# Design review: a minibinder for the Dyella head-tail joining protein

The target was the head-tail joining protein from Dyella: MALDAFQQPTKDLLAVLGEQVSAARPDGATGSFLAFVDQAVQDVGQRARVYGSKRVVAMMVADWQPTRGDEFTVRGKAGKVEEIAENDGLIVTVVLNG

The starting binder was: MKKKPFLNEEDYRRFRRLVILAARQLRSKFRDGRISSEELKIIAEEVRKKLASLAPEYGEGSDDFDLIIELAEPMFERIENEN

Computed backbone of the complex, before any changes:
Amino acid sequence: MALDAFQQPTKDLLAVLGEQVSAARPDGATGSFLAFVDQAVQDVGQRARVYGSKRVVAMMVADWQPTRGDEFTVRGKAGKVEEIAENDGLIVTVVLNG
Amino acid sequence: MKKKPFLNEEDYRRFRRLVILAARQLRSKFRDGRISSEELKIIAEEVRKKLASLAPEYGEGSDDFDLIIELAEPMFERIENEN
């Protein structure tokens, strides 16, 4: 498996493009890391997974392993993880409430 | 340099996801005014080179990588045109 080969390029992309987010578990654990953030953009006519106006945050599994109920703060706006939309072992993507 | 094909489905999906995530994030930064149009060109090329360096190691015998990059290029062009 070449998962190791993806780690550094993904970190490099996050260093260039990522947004700083913070996360907190209900048990009190906290983290701060770079993530890809997909803001509410009107989807047009596609059958792909459509999350409407909900925020979608994609992070390296190595940085944080999200669960439902985790609270993420992105640009000062908090939201709780509603769903784990995808996890390919390198990047895990969550959908936030609100 | 070691090269592996991108032919297993997991690696292909990971790469494709990275291209999409990178393109969307770059667009967001430009639309928010966090980077200028000059910076957009420089950063987009840096991003493209990083993604391409991964692909020559994995996918020389496969058109899948080239197709994914070609699909992402209009996103970069659209970002540049939107200011």

All structures and effects described here came from a structural model and are predictions that no experiment has verified.

## Round 1: Glu10Lys

Glu10Lys reversed a charge in the binder's first helix, where the glutamate had no lasting contact with the target. The mutation was predicted to make no real difference to binding, so the starting sequence remained the working design.

The lysine also stayed free of the target. Binder Arg14 gained salt bridges to target Asp4 and Asp88, while binder Arg14, Leu18 and Leu51 lost contact with target Leu3, Ile91 and Leu13, respectively. These shifts may have offset one another or mattered little.

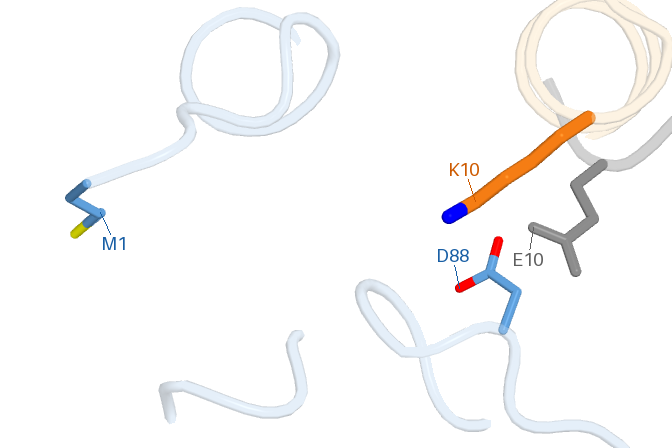
Glu10Lys with target Met1 and Asp88, showing the old side chain in gray, the new one in orange and the target residues in blue. Only one of the repeated predictions is pictured each time, with dashes for its possible hydrogen bonds; the discussion ignores those that don't recur across predictions.

## Round 2: Tyr58Trp

Tyr58Trp enlarged an aromatic residue in the binder's second helix that had no consistent target partner. The variant was expected to bind about as strongly as the working design and was not kept. Tryptophan found no partner either, so its larger ring probably buried no extra target surface.

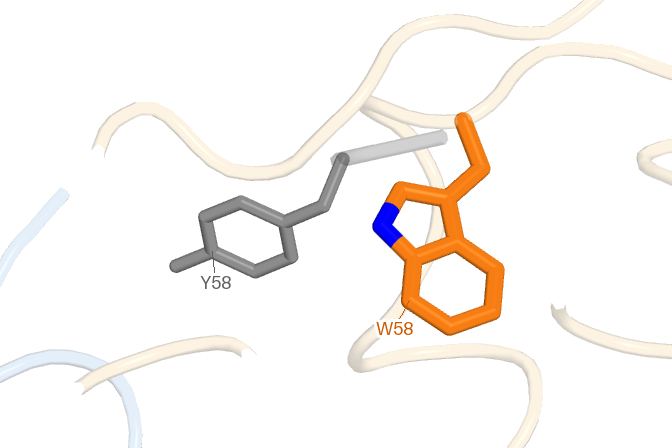
Tyr58Trp, with the old binder laid onto the new pose and no target residue near enough to draw.

## Round 3: Tyr58Met

Tyr58Met exchanged the same unengaged binder tyrosine for a flexible, nonpolar side chain. Given this mutation, the model expected essentially unaltered binding, and the tyrosine stayed. Methionine made no sustained contact, suggesting that flexibility alone could not bring this position into the interface.

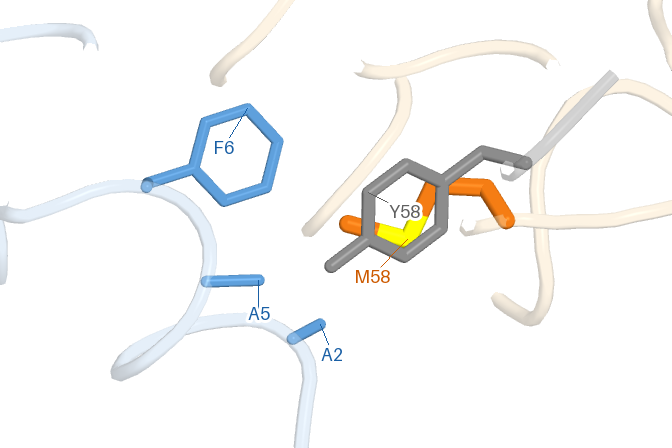
Tyr58Met with target Ala2, Ala5 and Phe6.

## Round 4: Ala22Asn + Gln25Lys + Val47Ala

These mutations spanned the binder's first two helices. Binder Ala22 had grazed target Leu17 and Phe36. Binder Gln25 had rested against both while hydrogen bonding to target Glu19 and the backbone of Leu17 and Val37, and binder Val47 had covered target Leu13 and Leu17. The combination was predicted to make binding far worse and was discarded.

The model could no longer place the binder reliably, leaving no new contacts to interpret. Crowding a polar asparagine against a hydrophobic patch, disturbing the glutamine's hydrogen bonds and shrinking the valine could each have contributed.

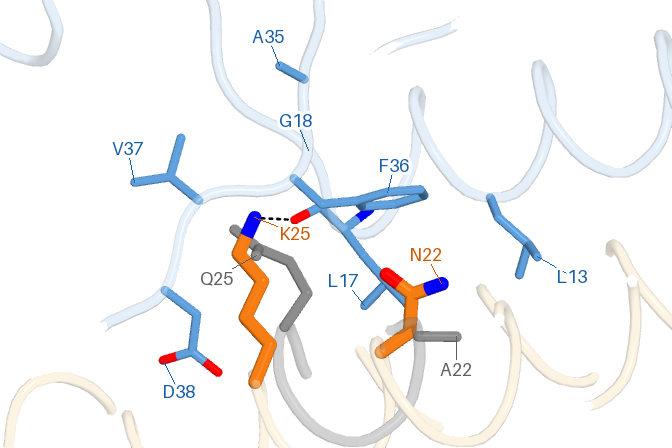
Ala22Asn + Gln25Lys with target residues including Leu13, Leu17, Phe36 and Val37.

## Round 5: Leu21Pro

Leu21Pro replaced a leucine in the binder's first helix that lay against target strand residues Phe36, Ala58 and Ile91. This binder was computed to bind more weakly than the working design and was dropped.

Proline reached only target Phe36. Despite some new packing elsewhere, binder Arg14 lost its hydrogen bond to the backbone of target Asp88, and binder Leu51 left target Leu13. Proline cannot donate a backbone hydrogen bond, so it plausibly distorted the helix that presented much of the interface.

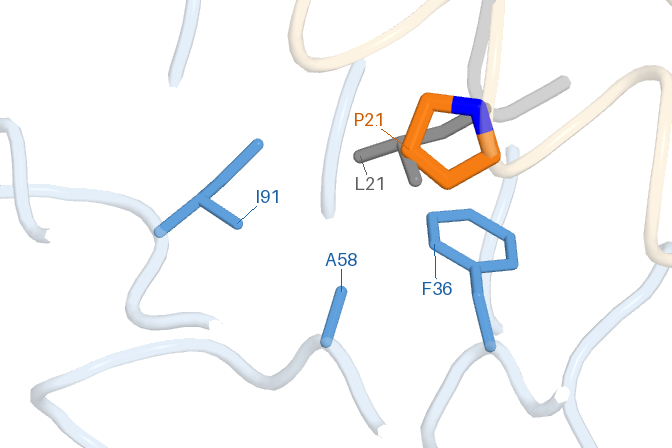
Leu21Pro with target Phe36, Ala58 and Ile91.

## Round 6: Arg13His + Leu21Ile + Ser28Asp

All three mutations fell in the binder's first helix, where Arg13 and Ser28 had no stable target contacts and Leu21 met target Phe36, Ala58 and Ile91. With these changes, the model expected much the same binding, and the working design stood.

Binder Ile21 retained target Phe36 and Ile91, but binder Asp28 sat near the similarly charged target Asp38. Binder Gln25 lost its hydrogen bonds to target Leu17 and Glu19, while binder Tyr58 reached target Phe6 and the backbone of Ala2. Gains and losses may have balanced.

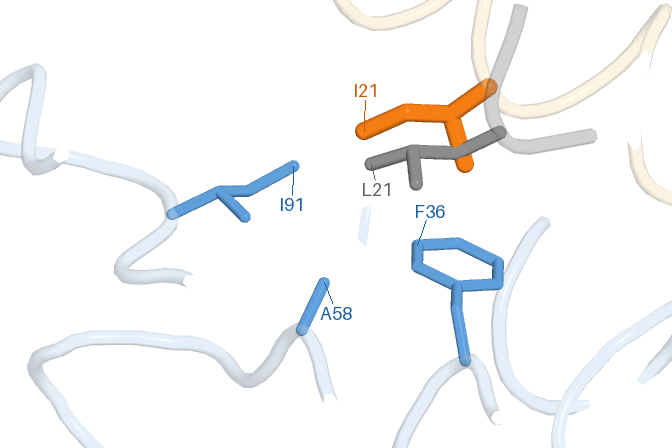
Leu21Ile with target Phe36, Ala58 and Ile91.

## Round 7: Leu21Val

Leu21Val shortened the binder side chain facing target Phe36, Ala58 and Ile91. It was predicted to leave binding about the same and was not carried forward.

Valine touched only target Phe36, just as proline had. That comparison suggested that the leucine's longer reach was dispensable and that proline's penalty came from its effect on the backbone.

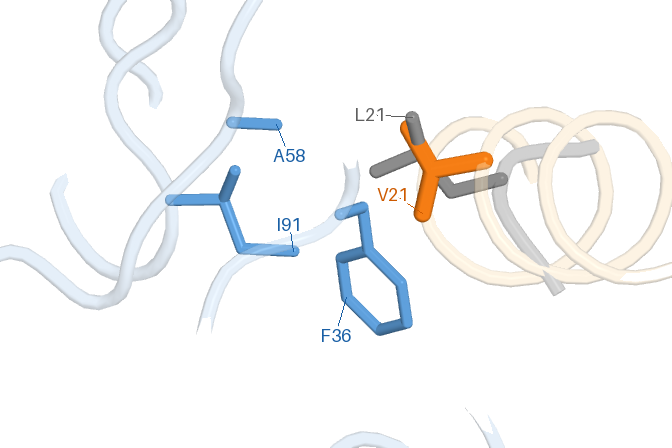
Leu21Val with target Phe36, Ala58 and Ile91.

## Round 8: Leu54Asn

Leu54Asn put a polar amide in the binder's second helix, where leucine had covered target Phe6 and Pro9. The variant was modelled as binding more weakly than the working design, so leucine stayed.

Asparagine kept target Pro9 but lost Phe6. Binder Leu18 traded target Ile91 for Pro9, and binder Lys50 lost target Leu13. Since asparagine is fairly close to leucine in size, the likely problem was its polarity beside a nonpolar surface.

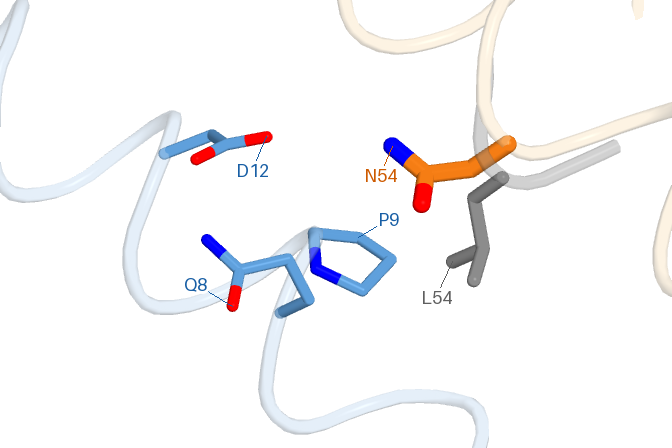
Leu54Asn with target Gln8, Pro9 and Asp12, the old binder laid onto the new pose.

## Round 9: Arg17Tyr + Leu26Thr + Lys50Tyr

This set altered binder Arg17, which had brushed target Glu86 and Thr93, and binder Leu26, which had leaned on target Leu17. In the second helix, binder Lys50 had touched target Leu13 and formed a salt bridge with target Asp12. Given these mutations, the model expected diminished binding, and none was kept.

Both tyrosines made hydrogen bonds, binder Tyr17 to target Thr93 and binder Tyr50 to target Asp12. However, the threonine scarcely reached target Leu17, and binder Leu18, Leu51 and Leu54 lost target Ile91, Leu13 and Phe6, respectively. Poorer hydrophobic packing may have outweighed the gains, though no single mutation could be blamed.

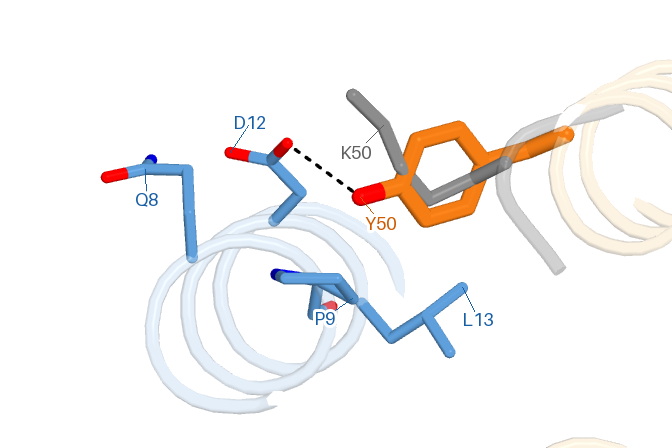
Lys50Tyr with target Gln8, Pro9, Asp12 and Leu13.

## Round 10: Arg24Trp

Arg24Trp placed a large ring in the binder's first helix, where arginine had only skimmed target Asp38. The mutation made no appreciable difference to predicted binding and was set aside. Tryptophan settled against target Val41 while binder Leu18 lost target Ile91, suggesting that reaching this outlying surface brought little net benefit.

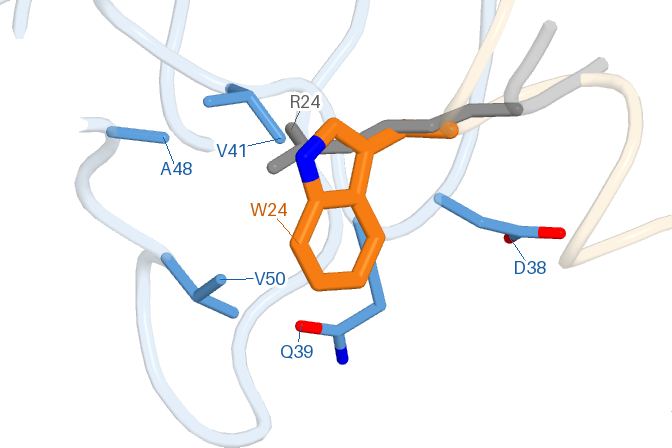
Arg24Trp with target residues including Asp38, Gln39 and Val41.

## Round 11: Arg17Lys + Gln25Arg + Glu46Tyr

Before these mutations, binder Arg17 had lightly touched target Glu86 and Thr93, binder Gln25 had hydrogen bonded to target Leu17, Glu19 and Val37, and binder Glu46 had lain against target Val16. The new binder was expected to bind about as strongly as the working design, which was retained.

Binder Lys17 formed a salt bridge with target Glu86, and binder Tyr46 kept target Val16. Binder Arg25 preserved the packing against target Leu17 and Phe36 and the backbone bond to Val37, adding a salt bridge to target Asp38. Its proximity to the positive target Arg75, and the loss of binder Arg34's bridge to target Glu19, may have cancelled the gains.

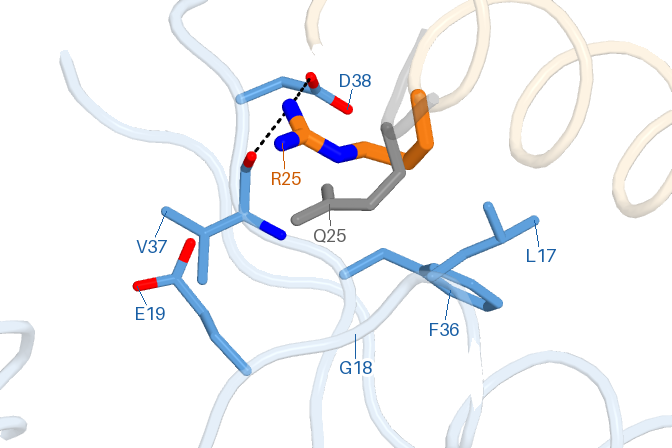
Gln25Arg with target residues including Leu17, Glu19, Phe36, Val37 and Asp38.

## Round 12: Ala22Ser + Lys50Ile + Asp63Glu

One mutation fell in each binder helix. Binder Ala22 had grazed target Leu17 and Phe36, binder Lys50 had paired with target Asp12 and touched Leu13, and binder Asp63 had no regular partner. For this combination, the model expected improved binding, and it became the working design.

Binder Ile50 gave up the salt bridge but lay across target Pro9, Asp12 and Leu13, and binder Leu18 gained target Leu90. Binder Ser22 made only glancing contacts, and Glu63 none that lasted. Better nonpolar coverage of the target helix was a plausible cause, although Lys50Ile was never tested alone.

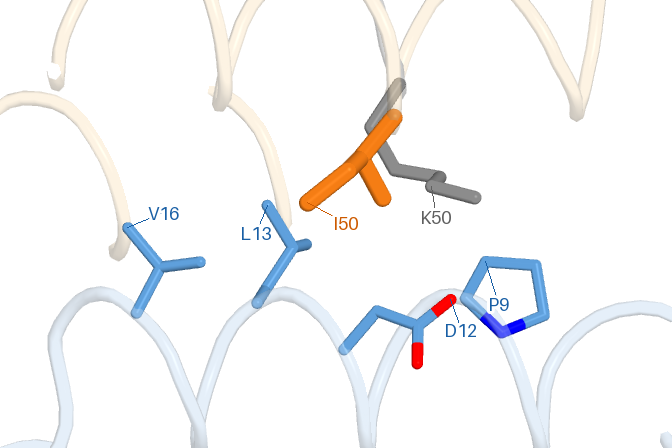
Lys50Ile with target Pro9, Asp12, Leu13 and Val16.

## Round 13: Phe15Ala + Ile68Leu + Pro74Asp

These mutations changed binder Phe15, which had met target Phe6 from the first helix, and binder Ile68 and Pro74, both outside the interface in the third. Together they were predicted to make the binder bind better, and all were carried forward.

Binder Ala15 still touched target Phe6, and the other two positions remained unengaged, so the contacts did not explain the gain. Removing a helical proline or a bulky ring might have helped the binder's own fold.

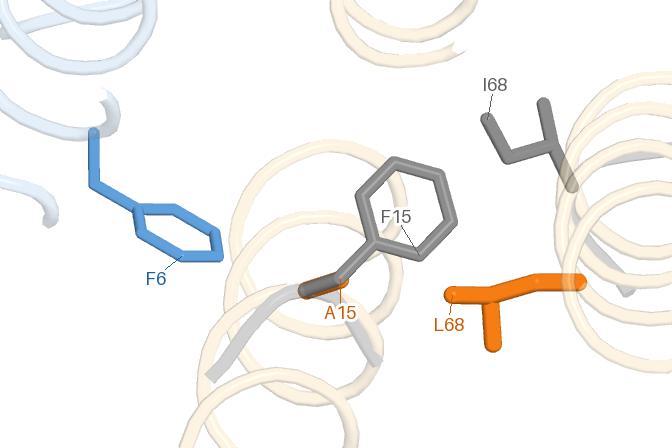
Phe15Ala + Ile68Leu with target Phe6.

## Round 14: Glu46Phe + Ser53Tyr + Leu54Tyr

This set put aromatic residues along the binder's second helix. There, Glu46 had contacted target Val16, binder Ser53 had just reached target Pro9, and binder Leu54 had covered target Phe6 and Pro9. The variant was computed to bind far more weakly than the working design and was rejected.

Binder Phe46 kept target Val16, but binder Tyr53 found no steady partner. Binder Tyr54 lost target Phe6 and instead lay against target Gln8, Pro9 and Asp12, hydrogen bonding to the last. Binder Leu51 also lost target Leu13. The combined bulk may have kept the helices from fitting closely.

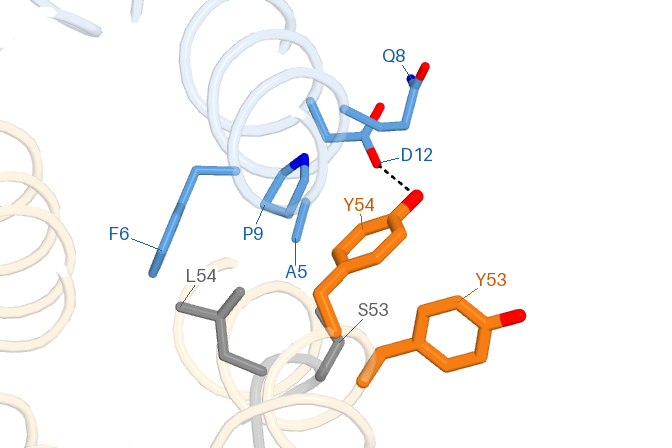
Ser53Tyr + Leu54Tyr with target Ala5, Phe6, Gln8, Pro9 and Asp12.

## Round 15: Arg14Ala + Leu54Glu + Tyr58Gly

All three replaced binder residues touched target Phe6 in the working design, by now including Tyr58. Binder Leu54 also met target Pro9, while binder Arg14 lay along target Leu3, Asp88 and Leu90 and hydrogen bonded to the Asp88 backbone. Given these mutations, the model expected reduced binding, so the working design was unchanged.

Binder Ala14 made only faint contacts, Glu54 kept only target Pro9, and binder Gly58 had no partner. Binder Leu51 again lost target Leu13. Uncovering target Phe6 probably contributed, but the individual effects could not be separated.

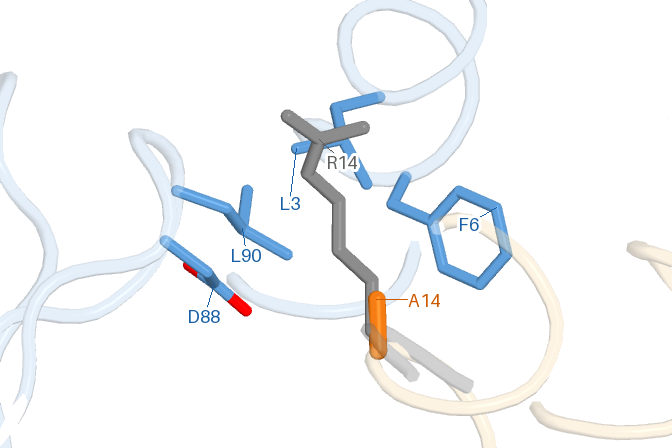
Arg14Ala with target Leu3, Phe6, Asp88 and Leu90.

## Round 16: Tyr58Phe

Tyr58Phe removed the hydroxyl from the binder ring that rested against target Phe6. The mutation was predicted to improve binding and joined the working design.

The phenylalanine itself made no persistent target contact. Instead, binder Asp11 gained target Ala2, and binder Glu57 gained target Ala5 and Phe6. The benefit therefore seemed indirect, perhaps arising from local repacking that brought other binder residues closer to the target helix.

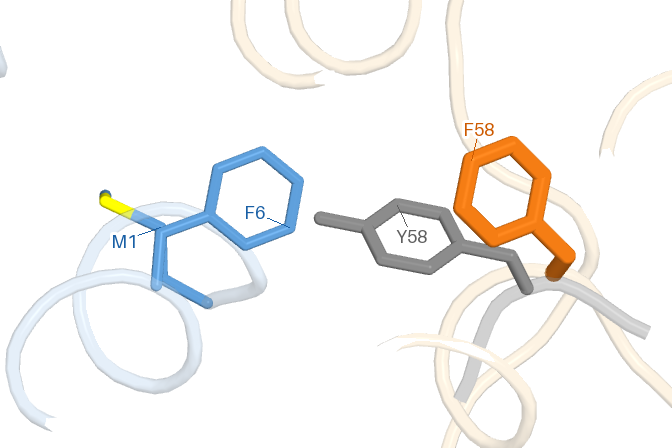
Tyr58Phe with target Met1 and Phe6.

## Round 17: Arg24Lys

Arg24Lys conserved the positive charge at a site in the binder's first helix that only skimmed target Asp38. This binder was expected to bind about as strongly as the working design and was not adopted. Lysine made the same marginal contact, consistent with a position that contributed little.

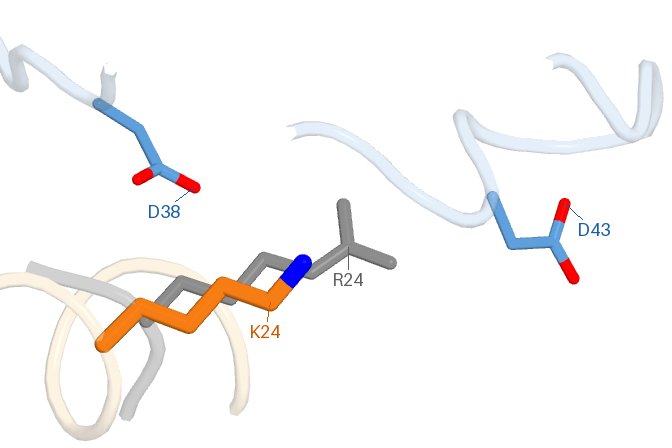
Arg24Lys with target Asp38 and Asp43.

## Phe15Ala + Ala22Ser + Lys50Ile + Tyr58Phe + Asp63Glu + Ile68Leu + Pro74Asp

The best design combined the mutations from rounds 12, 13 and 16 and was predicted, with a confidently modelled interface, to bind far better than the starting binder.

Its sequence was: MKKKPFLNEEDYRRARRLVILSARQLRSKFRDGRISSEELKIIAEEVRKILASLAPEFGEGSEDFDLLIELAEDMFERIENEN

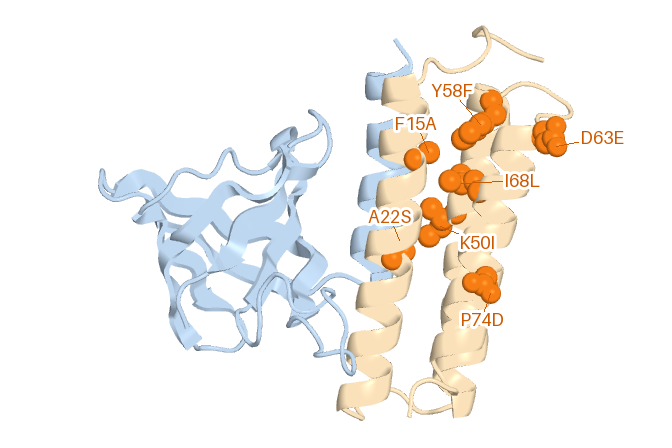
The final complex, with the target in pale blue, the binder in pale orange and the side chains that differ from the start as orange spheres.

## What the predictions favored

The predictions favored compact hydrophobic side chains against the target's helical face of Phe6, Pro9, Leu13 and Leu17. The binder supplied Ala15, Leu18, Leu26, Val47, Ile50, Leu51 and Leu54. The evidence was clearest for binder Leu54: every replacement lost target Phe6 and accompanied weaker predicted binding, though only asparagine was tested alone. Against target Phe36, binder position 21 accepted leucine, valine or, within a combination, isoleucine.

Polar contacts bordered this patch. Binder Arg14 hydrogen bonded to the backbone of target Asp88, and binder Arg17 ended up in salt bridges with target Glu86 and Asp88. Binder position 25 appeared to suit a long hydrogen bond donor, glutamine or arginine, reaching the backbone of target Val37. Binder Asp32 and Arg34 paired with target Arg75 and Glu19 but were never mutated. At the binder's margins, the predictions preferred phenylalanine to tyrosine at position 58 and were indifferent to the mutations tried at 10 and 24.

The predictions disfavored proline at binder position 21, a cluster of aromatic residues at 46, 53 and 54, and combinations that trimmed binder Arg14, Leu26 or Val47. New hydrogen bonds and salt bridges did not reliably improve predicted binding, and preserving the close nonpolar fit appeared to matter more.